A surface built from helices can ask two things of a binder at once: to cover exposed nonpolar side chains, and to accommodate the charges around them. The site considered here, on the EcoEI R protein C-terminal domain-containing protein from Photobacterium, posed this problem to a nanobody of 113 residues. Every structure and binding effect described was predicted by computer, and none was measured.

Target sequence: MNIILIARRLSRPCSTHGNDVILLSYLKTIKDELGVLAEEKKLSNLLKNEYENILNEIAGYEFMSEKERHLKFIGFGNRVESVVEQLINITT

Starting nanobody: DVQLQASGGGSVQAGGSLRLSCVASQNLPRITFLGWYRQVPGSQRERVALIAVTKPFYAGSVEGRFTISRDNAKNSIYLQMNNLKPEDSAVYYCRADYRRDYWGQGTQVTVSS

The predicted pose of the binder on its target:
Amino acid sequence: MNIILIARRLSRPCSTHGNDVILLSYLKTIKDELGVLAEEKKLSNLLKNEYENILNEIAGYEFMSEKERHLKFIGFGNRVESVVEQLINITT
Amino acid sequence: DVQLQASGGGSVQAGGSLRLSCVASQNLPRITFLGWYRQVPGSQRERVALIAVTKPFYAGSVEGRFTISRDNAKNSIYLQMNNLKPEDSAVYYCRADYRRDYWGQGTQVTVSS
């Protein structure tokens, strides 16, 4: 699982610059891997809300212009990394 | 594998309404992205609407006229299309995105002036 590496790449402005195919691939991986990490866990309301916000934002990708996609997802990797860390720390 | 069955297309006059339905062969997880796309012969399939966990998104050309919804109890997604225009004529395809893309077979919508 390389979701932390992908999240860190999204935190760097130039890693997906001008390359929507790479950005789409990263967003797809994040969606799928977060689903795996969250599976069978009891999420606090705050964590559940941020997790769902991330999914809703990923879903909107195709409806954005290229400029909007690059602006919208600045800092997105840091939010993903935070959610991953919280999910990993939930004892089951 | 998930099978998607689209229905509800037909012919209507401009200004009319149609409701498209798409039924999945099995339950789709809440995190599944569900959408409607449309295609006119000779063109690329274009996105019309998508619903994620709770939030719908629309193409600008249909915003305010179309409404996407999901009913998890019935394994179904819907597209309510109001104030239809001739340029809305197309084959409409439903899509489910969970690990891979699943596509319905399409349903024809024809809007006459």
């Amino acid at each position: 699982m390389n979701i932390i590496l992908i999240a860190r790449r999204l935190s760097r402005p130039c890693s997906t610059h001008g390359n929507d195919v790479i950005l789409l691939s990263y967003l797809k991986t994040i969606k799928d891997e977060l689903g795996v990490l969250a599976e069978e866990k009891k999420l606090s309301n705050l964590l559940k809300n941020e997790y769902e916000n991330i999914l809703n934002e990923i879903a909107g990708y195709e409806f954005m212009s290229e400029k909007e996609r690059h602006l919208k997802f600045i800092g997105f990797g840091n939010r993903v990394e935070s959610v991953v860390e919280q999910l990993i720390n939930i004892t089951t | 594998d998930v099978q998607l069955q689209a229905s509800g297309g037909g012919s209507v006059q401009a200004g009319g309404s149609l409701r498209l339905s798409c039924v999945a062969s099995q339950n789709l997880p809440r995190i599944t992205f569900l959408g409607w796309y449309r295609q006119v012969p000779g063109s690329q399939r274009e996105r019309v609407a998508l619903i994620a966990v709770t939030k719908p998104f629309y193409a600008g050309s249909v915003e305010g006229r179309f409404t996407i919804s999901r009913d998890n109890a019935k394994n179904s997604i819907y597209l309510q299309m109001n104030n239809l225009k001739p340029e809305d004529s197309a084959v409409y395809y439903c899509r489910a995105d969970y690990r891979r893309d699943y596509w319905g077979q399409g349903t024809q919508v024809t809007v006459s002036s």

Residues are numbered sequentially along each chain, without an antibody numbering scheme. The target offered a charged stretch around K28, K31 and D32, and a more nonpolar one running from Y51 through L55, I58, A59 and G60 to F63, edged by E52, N56 and E62. The nanobody met these with its three binding loops, CDR1 to CDR3, and with framework residue R47. All mutations were in the nanobody, and each mutant was made from, and compared with, the best design so far.

## Mutant 1: F57Y

The predicted outcome of F57Y for engagement of the target was no change. In CDR2, F57 lay against target A59, G60 and F63. Tyrosine preserved this packing and added a hydrogen bond to the backbone of target N56, while binder K55 and R99 gained backbone hydrogen bonds. Such bonds may only repay the cost of displacing water, and the mutation was not kept.

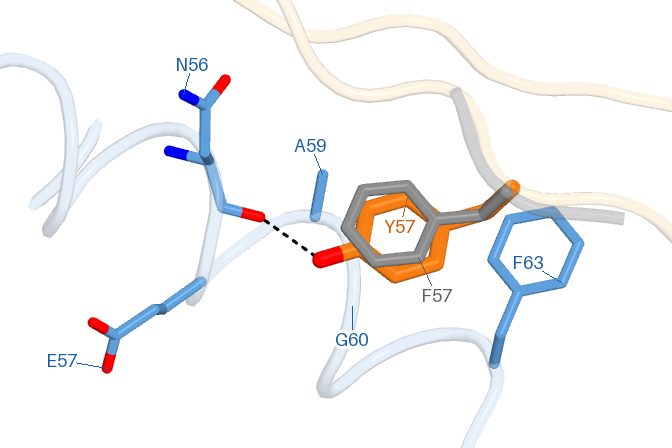
F57Y near target N56, A59, G60 and F63, with the old side chain in gray, the new one in orange and target residues in blue. Dashes in these pictures mark polar contacts in a single prediction; only those that persist from model to model count as bonds in the text.

## Mutant 2: F57T+A59F+R99Y

The computed affinity of F57T+A59F+R99Y decreased sharply. No reliable binding arrangement emerged, so its contacts could not be read. Binder A59 in CDR2 had only grazed target F63, and R99 in CDR3 had only grazed target K28, D32 and V36. Losing the well-packed F57 ring was a plausible cause, but so was crowding by either new aromatic. All three mutations were discarded.

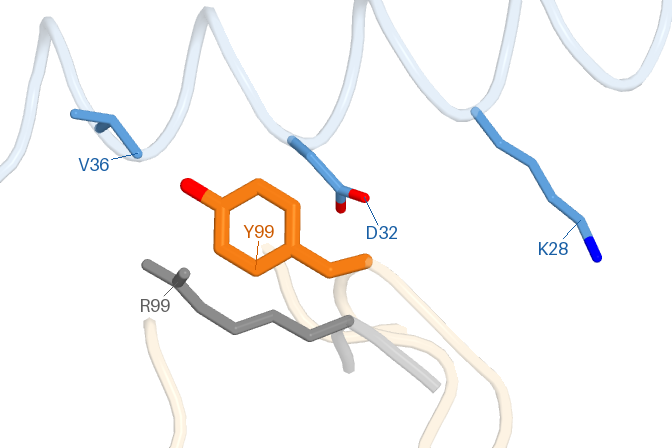
R99Y, one of the three mutations, beside target K28, D32 and V36.

## Mutant 3: R99M

The R99M mutant was predicted to bind about as well as the best design so far. Methionine packed against target D32, which arginine had hardly reached. The positive charge at this CDR3 position therefore seemed dispensable in the starting design, although removing it brought no advantage. Arginine stayed.

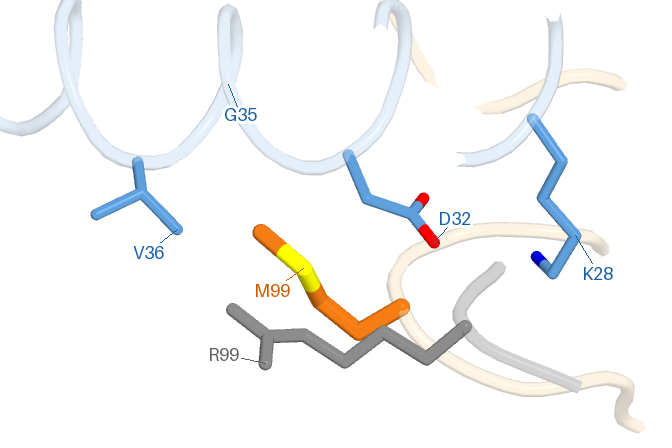
R99M with target K28, D32, G35 and V36.

## Mutant 4: R95L

Incorporating R95L was not expected to alter affinity. R95, at the base of CDR3, had only a marginal contact with target E62, and leucine had no lasting contact at all. A salt bridge appeared between binder D101 and target K28, but yielded no net benefit, and the mutation was set aside.

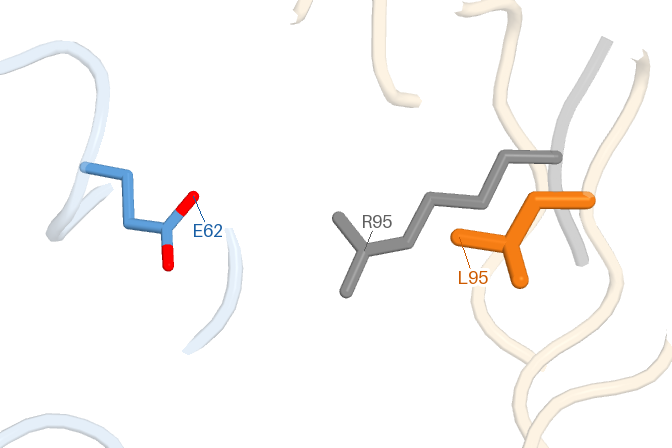
R95L in relation to target E62.

## Mutant 5: R30G

For R30G, the prediction was probably no real difference in affinity. In CDR1, R30 formed a salt bridge with target E52 but also sat near the like charge of target K48. Glycine abolished both interactions. The attraction and repulsion may have roughly cancelled, a reminder that a salt bridge must be judged together with its neighbors. R30 was retained.

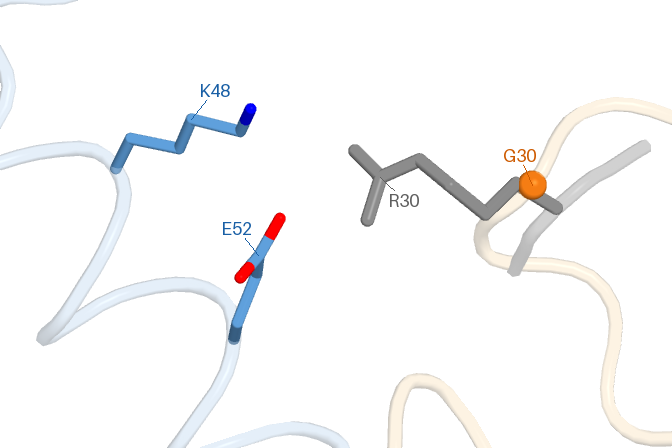
R30G near target K48 and E52.

## Mutant 6: F57K

The modelled outcome of F57K for target engagement was a loss. Lysine still reached target G60 and F63 but gave up A59. A flexible, charged chain probably covered this nonpolar patch less well than a flat ring, which would also explain why tyrosine had been tolerated. The starting nanobody remained the best design so far.

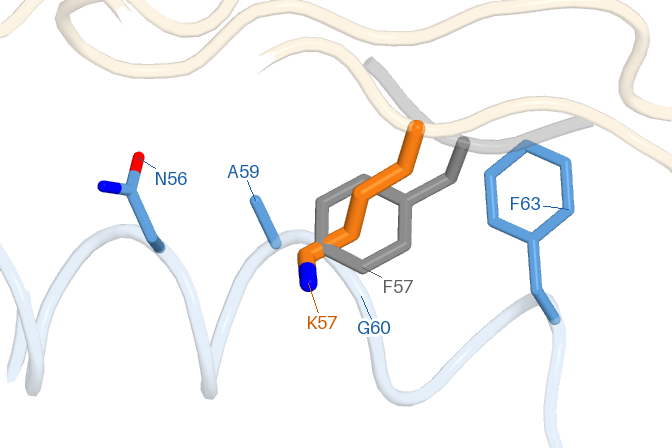
F57K with target N56, A59, G60 and F63.

## Mutant 7: I31Y

The predicted affinity of the I31Y mutant increased. Isoleucine at this CDR1 position had packed on target Y51 and L55, whereas tyrosine lay against D32 and G35. Because glycine has no side chain, it leaves an open patch of helix that a partner can approach closely. This new contact may have outweighed the loss of the backbone hydrogen bonds from binder V53 and T54 to target N56. I31Y was carried forward.

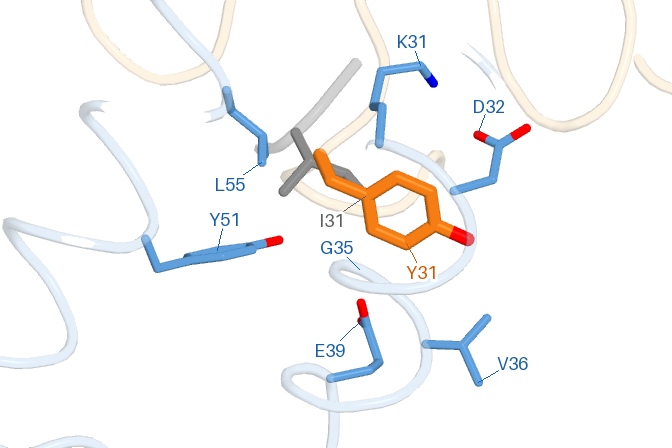
I31Y among target residues including D32, G35, Y51 and L55.

## Mutant 8: P29R

The P29R mutant was expected to bind less avidly than the best design so far. Arginine, like the proline before it, scarcely reached target E39 and formed no salt bridge there. Meanwhile, binder Y31 left target D32 and G35 for Y51 and L55, and binder R47 gained a hydrogen bond to the backbone of target E62. Proline restricts backbone motion and may have held CDR1 in a useful shape, so it stayed.

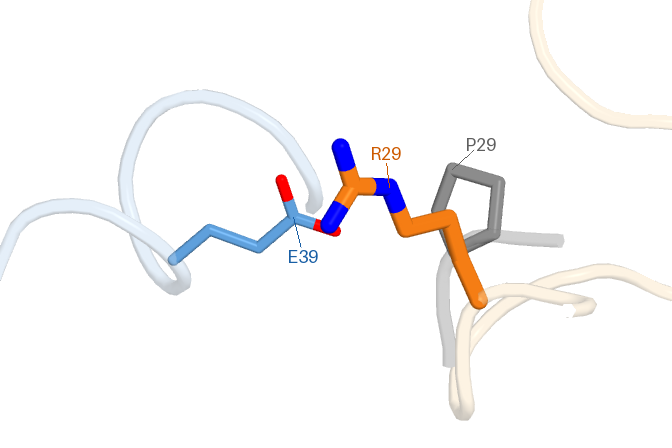
P29R beside target E39.

## Mutant 9: Y31N

Incorporating Y31N left the computed affinity essentially unaltered. Asparagine packed on target G35 and L55 and formed a hydrogen bond to the backbone of target K31. Binder R47 and V53 also recovered hydrogen bonds. An aromatic ring was thus apparently unnecessary at this position. What tyrosine and asparagine shared, and isoleucine lacked, was contact with G35. Tyrosine was kept.

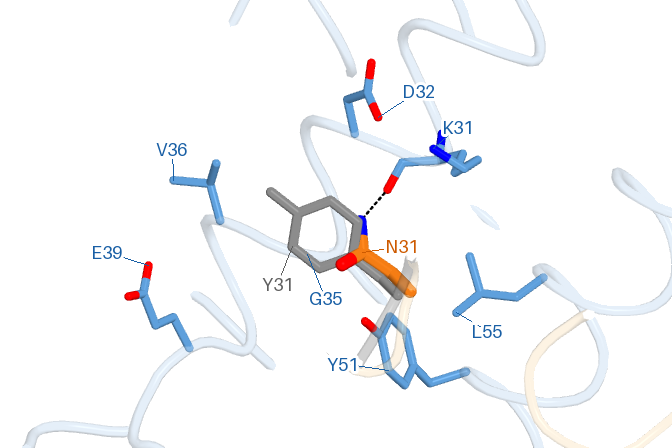
Y31N with target residues including K31, D32, G35 and L55.

## Mutant 10: K55S

The prediction for K55S was a probable loss in affinity. Both lysine and serine at this CDR2 position touched target N56, but binder A52 lost its packing there. Binder Y31 again left target D32 and G35, this time for Y51 and E52. As with P29R, the cost may have come from a rearrangement away from the mutated residue. Lysine was retained.

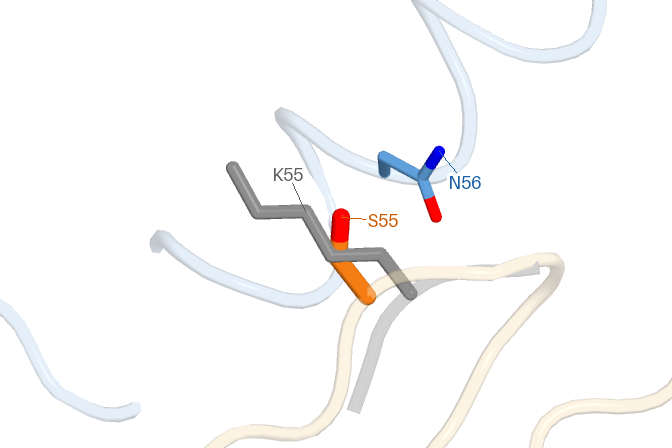
K55S next to target N56.

## Mutant 11: L50I

For engagement of the target, the computed outcome of L50I was no change. L50 in CDR2 packed on target A59 and F63, while isoleucine, which branches closer to the backbone, reached only F63. This modest change in nonpolar shape seemed to be tolerated, and it was not adopted.

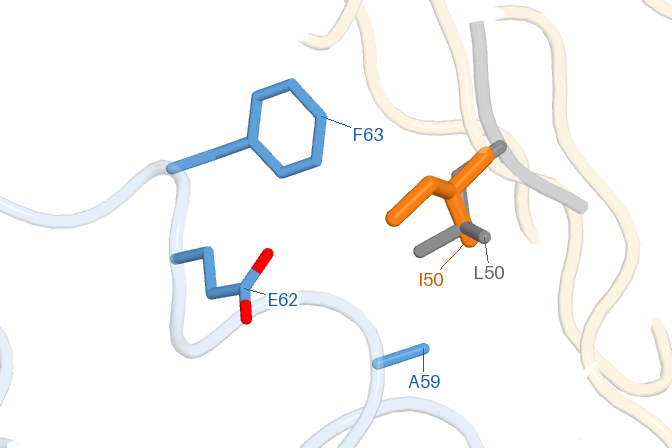
L50I with target A59, E62 and F63.

## Mutant 12: Y58L

The modelled affinity of the Y58L mutant increased. Tyrosine and leucine at this CDR2 position both only brushed target F63. Binder R47 regained its hydrogen bond to the backbone of target E62, but that bond had also returned with P29R and Y31N, without a net gain. The contacts therefore did not explain the result. Y58L joined I31Y in the best design so far.

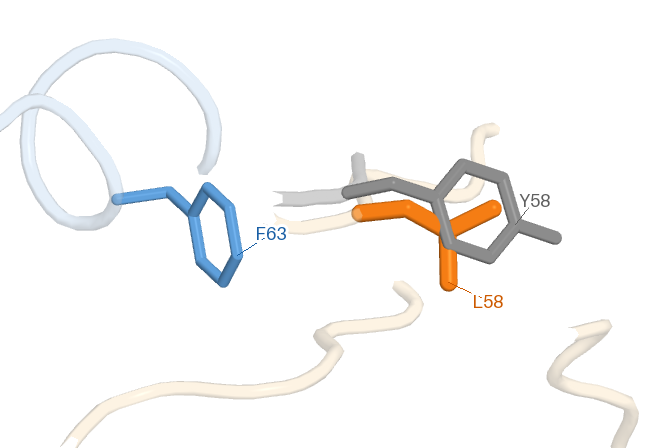
Y58L near target F63.

## Mutant 13: L50R+V53L+Y98L

The L50R+V53L+Y98L mutant was predicted to bind more avidly than the best design so far. R50 kept leucine's packing on target A59 and F63, and added a hydrogen bond to the A59 backbone and a salt bridge with E62. Arginine suits such a boundary, since its stem can cover nonpolar surface while its tip pairs with an acid. Binder R47 also formed a salt bridge with target E62, and binder D97 no longer sat near that like charge.

In CDR2, L53 packed on target E52 and L55 as valine had, while CDR3 position 98 remained peripheral. Binder A52 and T54 lost contacts with target N56. L50R offered the clearest chemical explanation, but no mutant isolated its effect. All three mutations were carried forward.

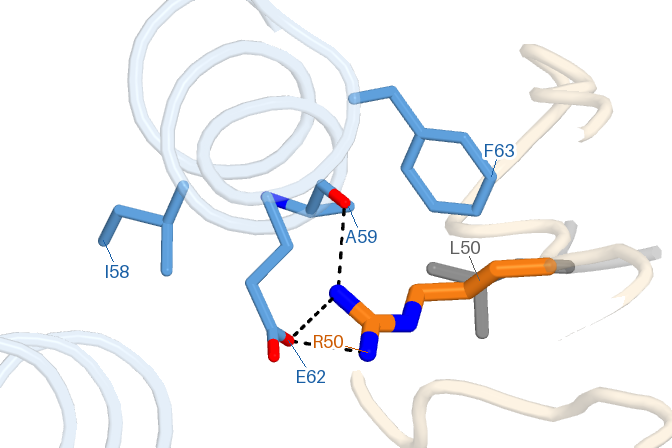
L50R, one of the three mutations, with target I58, A59, E62 and F63.

## Mutant 14: R100K

Incorporating R100K was predicted to leave affinity unchanged. R100 in CDR3 had been only fleetingly near target K28, and lysine made no persistent contact. A swap that conserved charge at the rim of the interface probably had little to disturb. It was not kept.

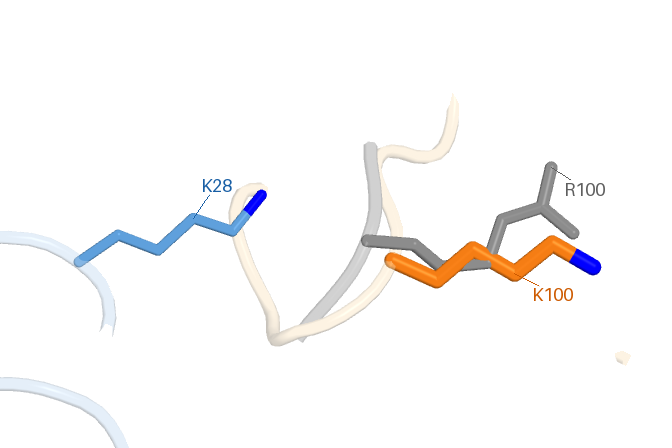
R100K in relation to target K28.

## Mutant 15: F33E

For F33E, the modelling pointed to a probable loss in affinity. In CDR1, F33 bridged both stretches of the site by packing on target K31, L55, I58 and A59. Glutamate kept K31 and A59 and hydrogen-bonded to the A59 backbone, but lost L55 and I58. Binder R47 also lost its salt bridge with target E62. A few new contacts elsewhere apparently could not make up for putting a charge in place of a nonpolar ring, and phenylalanine stayed.

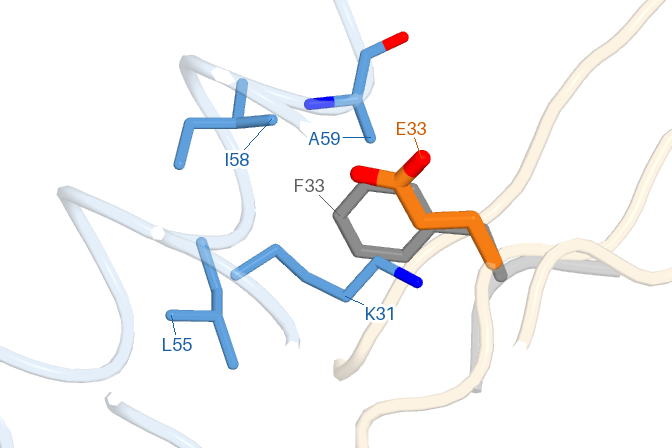
F33E with target K31, L55, I58 and A59.

## Mutant 16: D97L

The predicted outcome of D97L for target engagement was a severe loss. Although close to the like charge of target D32, D97 in CDR3 formed salt bridges with target K28 and K31 and a backbone hydrogen bond to K31. With leucine, no dependable complex could be modelled. The aspartate had probably anchored CDR3 between the two lysines, and it was retained.

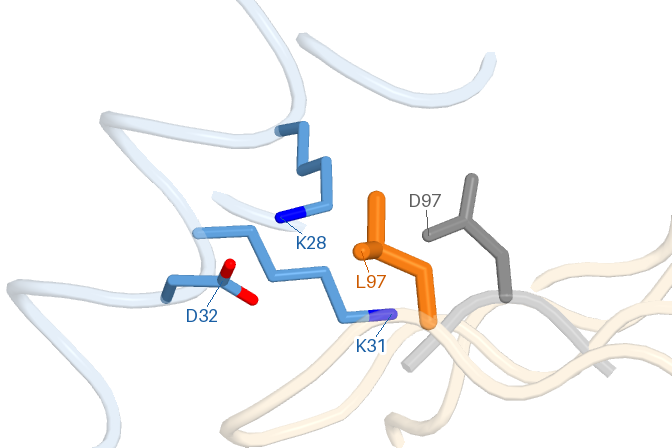
D97L beside target K28, K31 and D32.

## The resulting design

The best design overall was mutant 13, which carried I31Y+L50R+V53L+Y58L+Y98L. It was predicted to bind far better than the starting nanobody, and its interface was modelled with confidence.

Final nanobody: DVQLQASGGGSVQAGGSLRLSCVASQNLPRYTFLGWYRQVPGSQRERVARIALTKPFLAGSVEGRFTISRDNAKNSIYLQMNNLKPEDSAVYYCRADLRRDYWGQGTQVTVSS

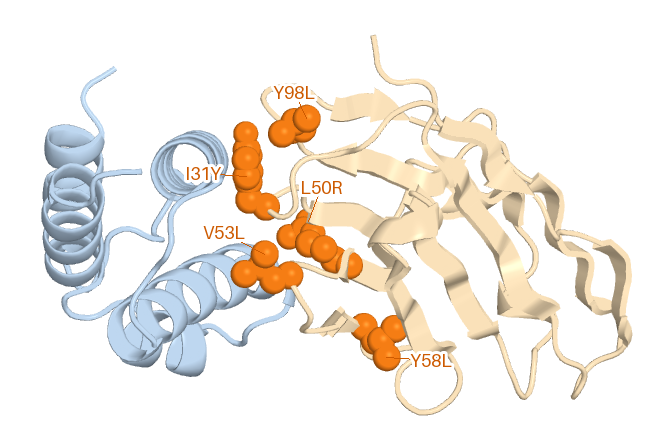
The final complex, with the target in pale blue, the nanobody in pale orange and the side chains that differ from the start as orange spheres.

The predictions favored a binder that combined nonpolar cover with well-placed charges. They favored an acid at binder position 97 for target K28 and K31, a large nonpolar ring at 33 over target L55, I58 and A59, and phenylalanine or tyrosine at 57 over target A59, G60 and F63. At binder position 31, tyrosine or asparagine reaching target G35 was preferred to isoleucine. The best design also paired binder R47 and R50 with target E62, although R50 arrived only together with L53 and L98, and it held leucine at 58 for reasons that remained unclear.

The changes to avoid, on these predictions, were a nonpolar replacement for D97, glutamate at 33, lysine at 57, and the P29R and K55S mutations that displaced binder Y31. The substitutions tried singly at binder positions 30, 95, 99 and 100 made little computed difference, and extra hydrogen bonds or salt bridges alone were no guarantee of a predicted gain.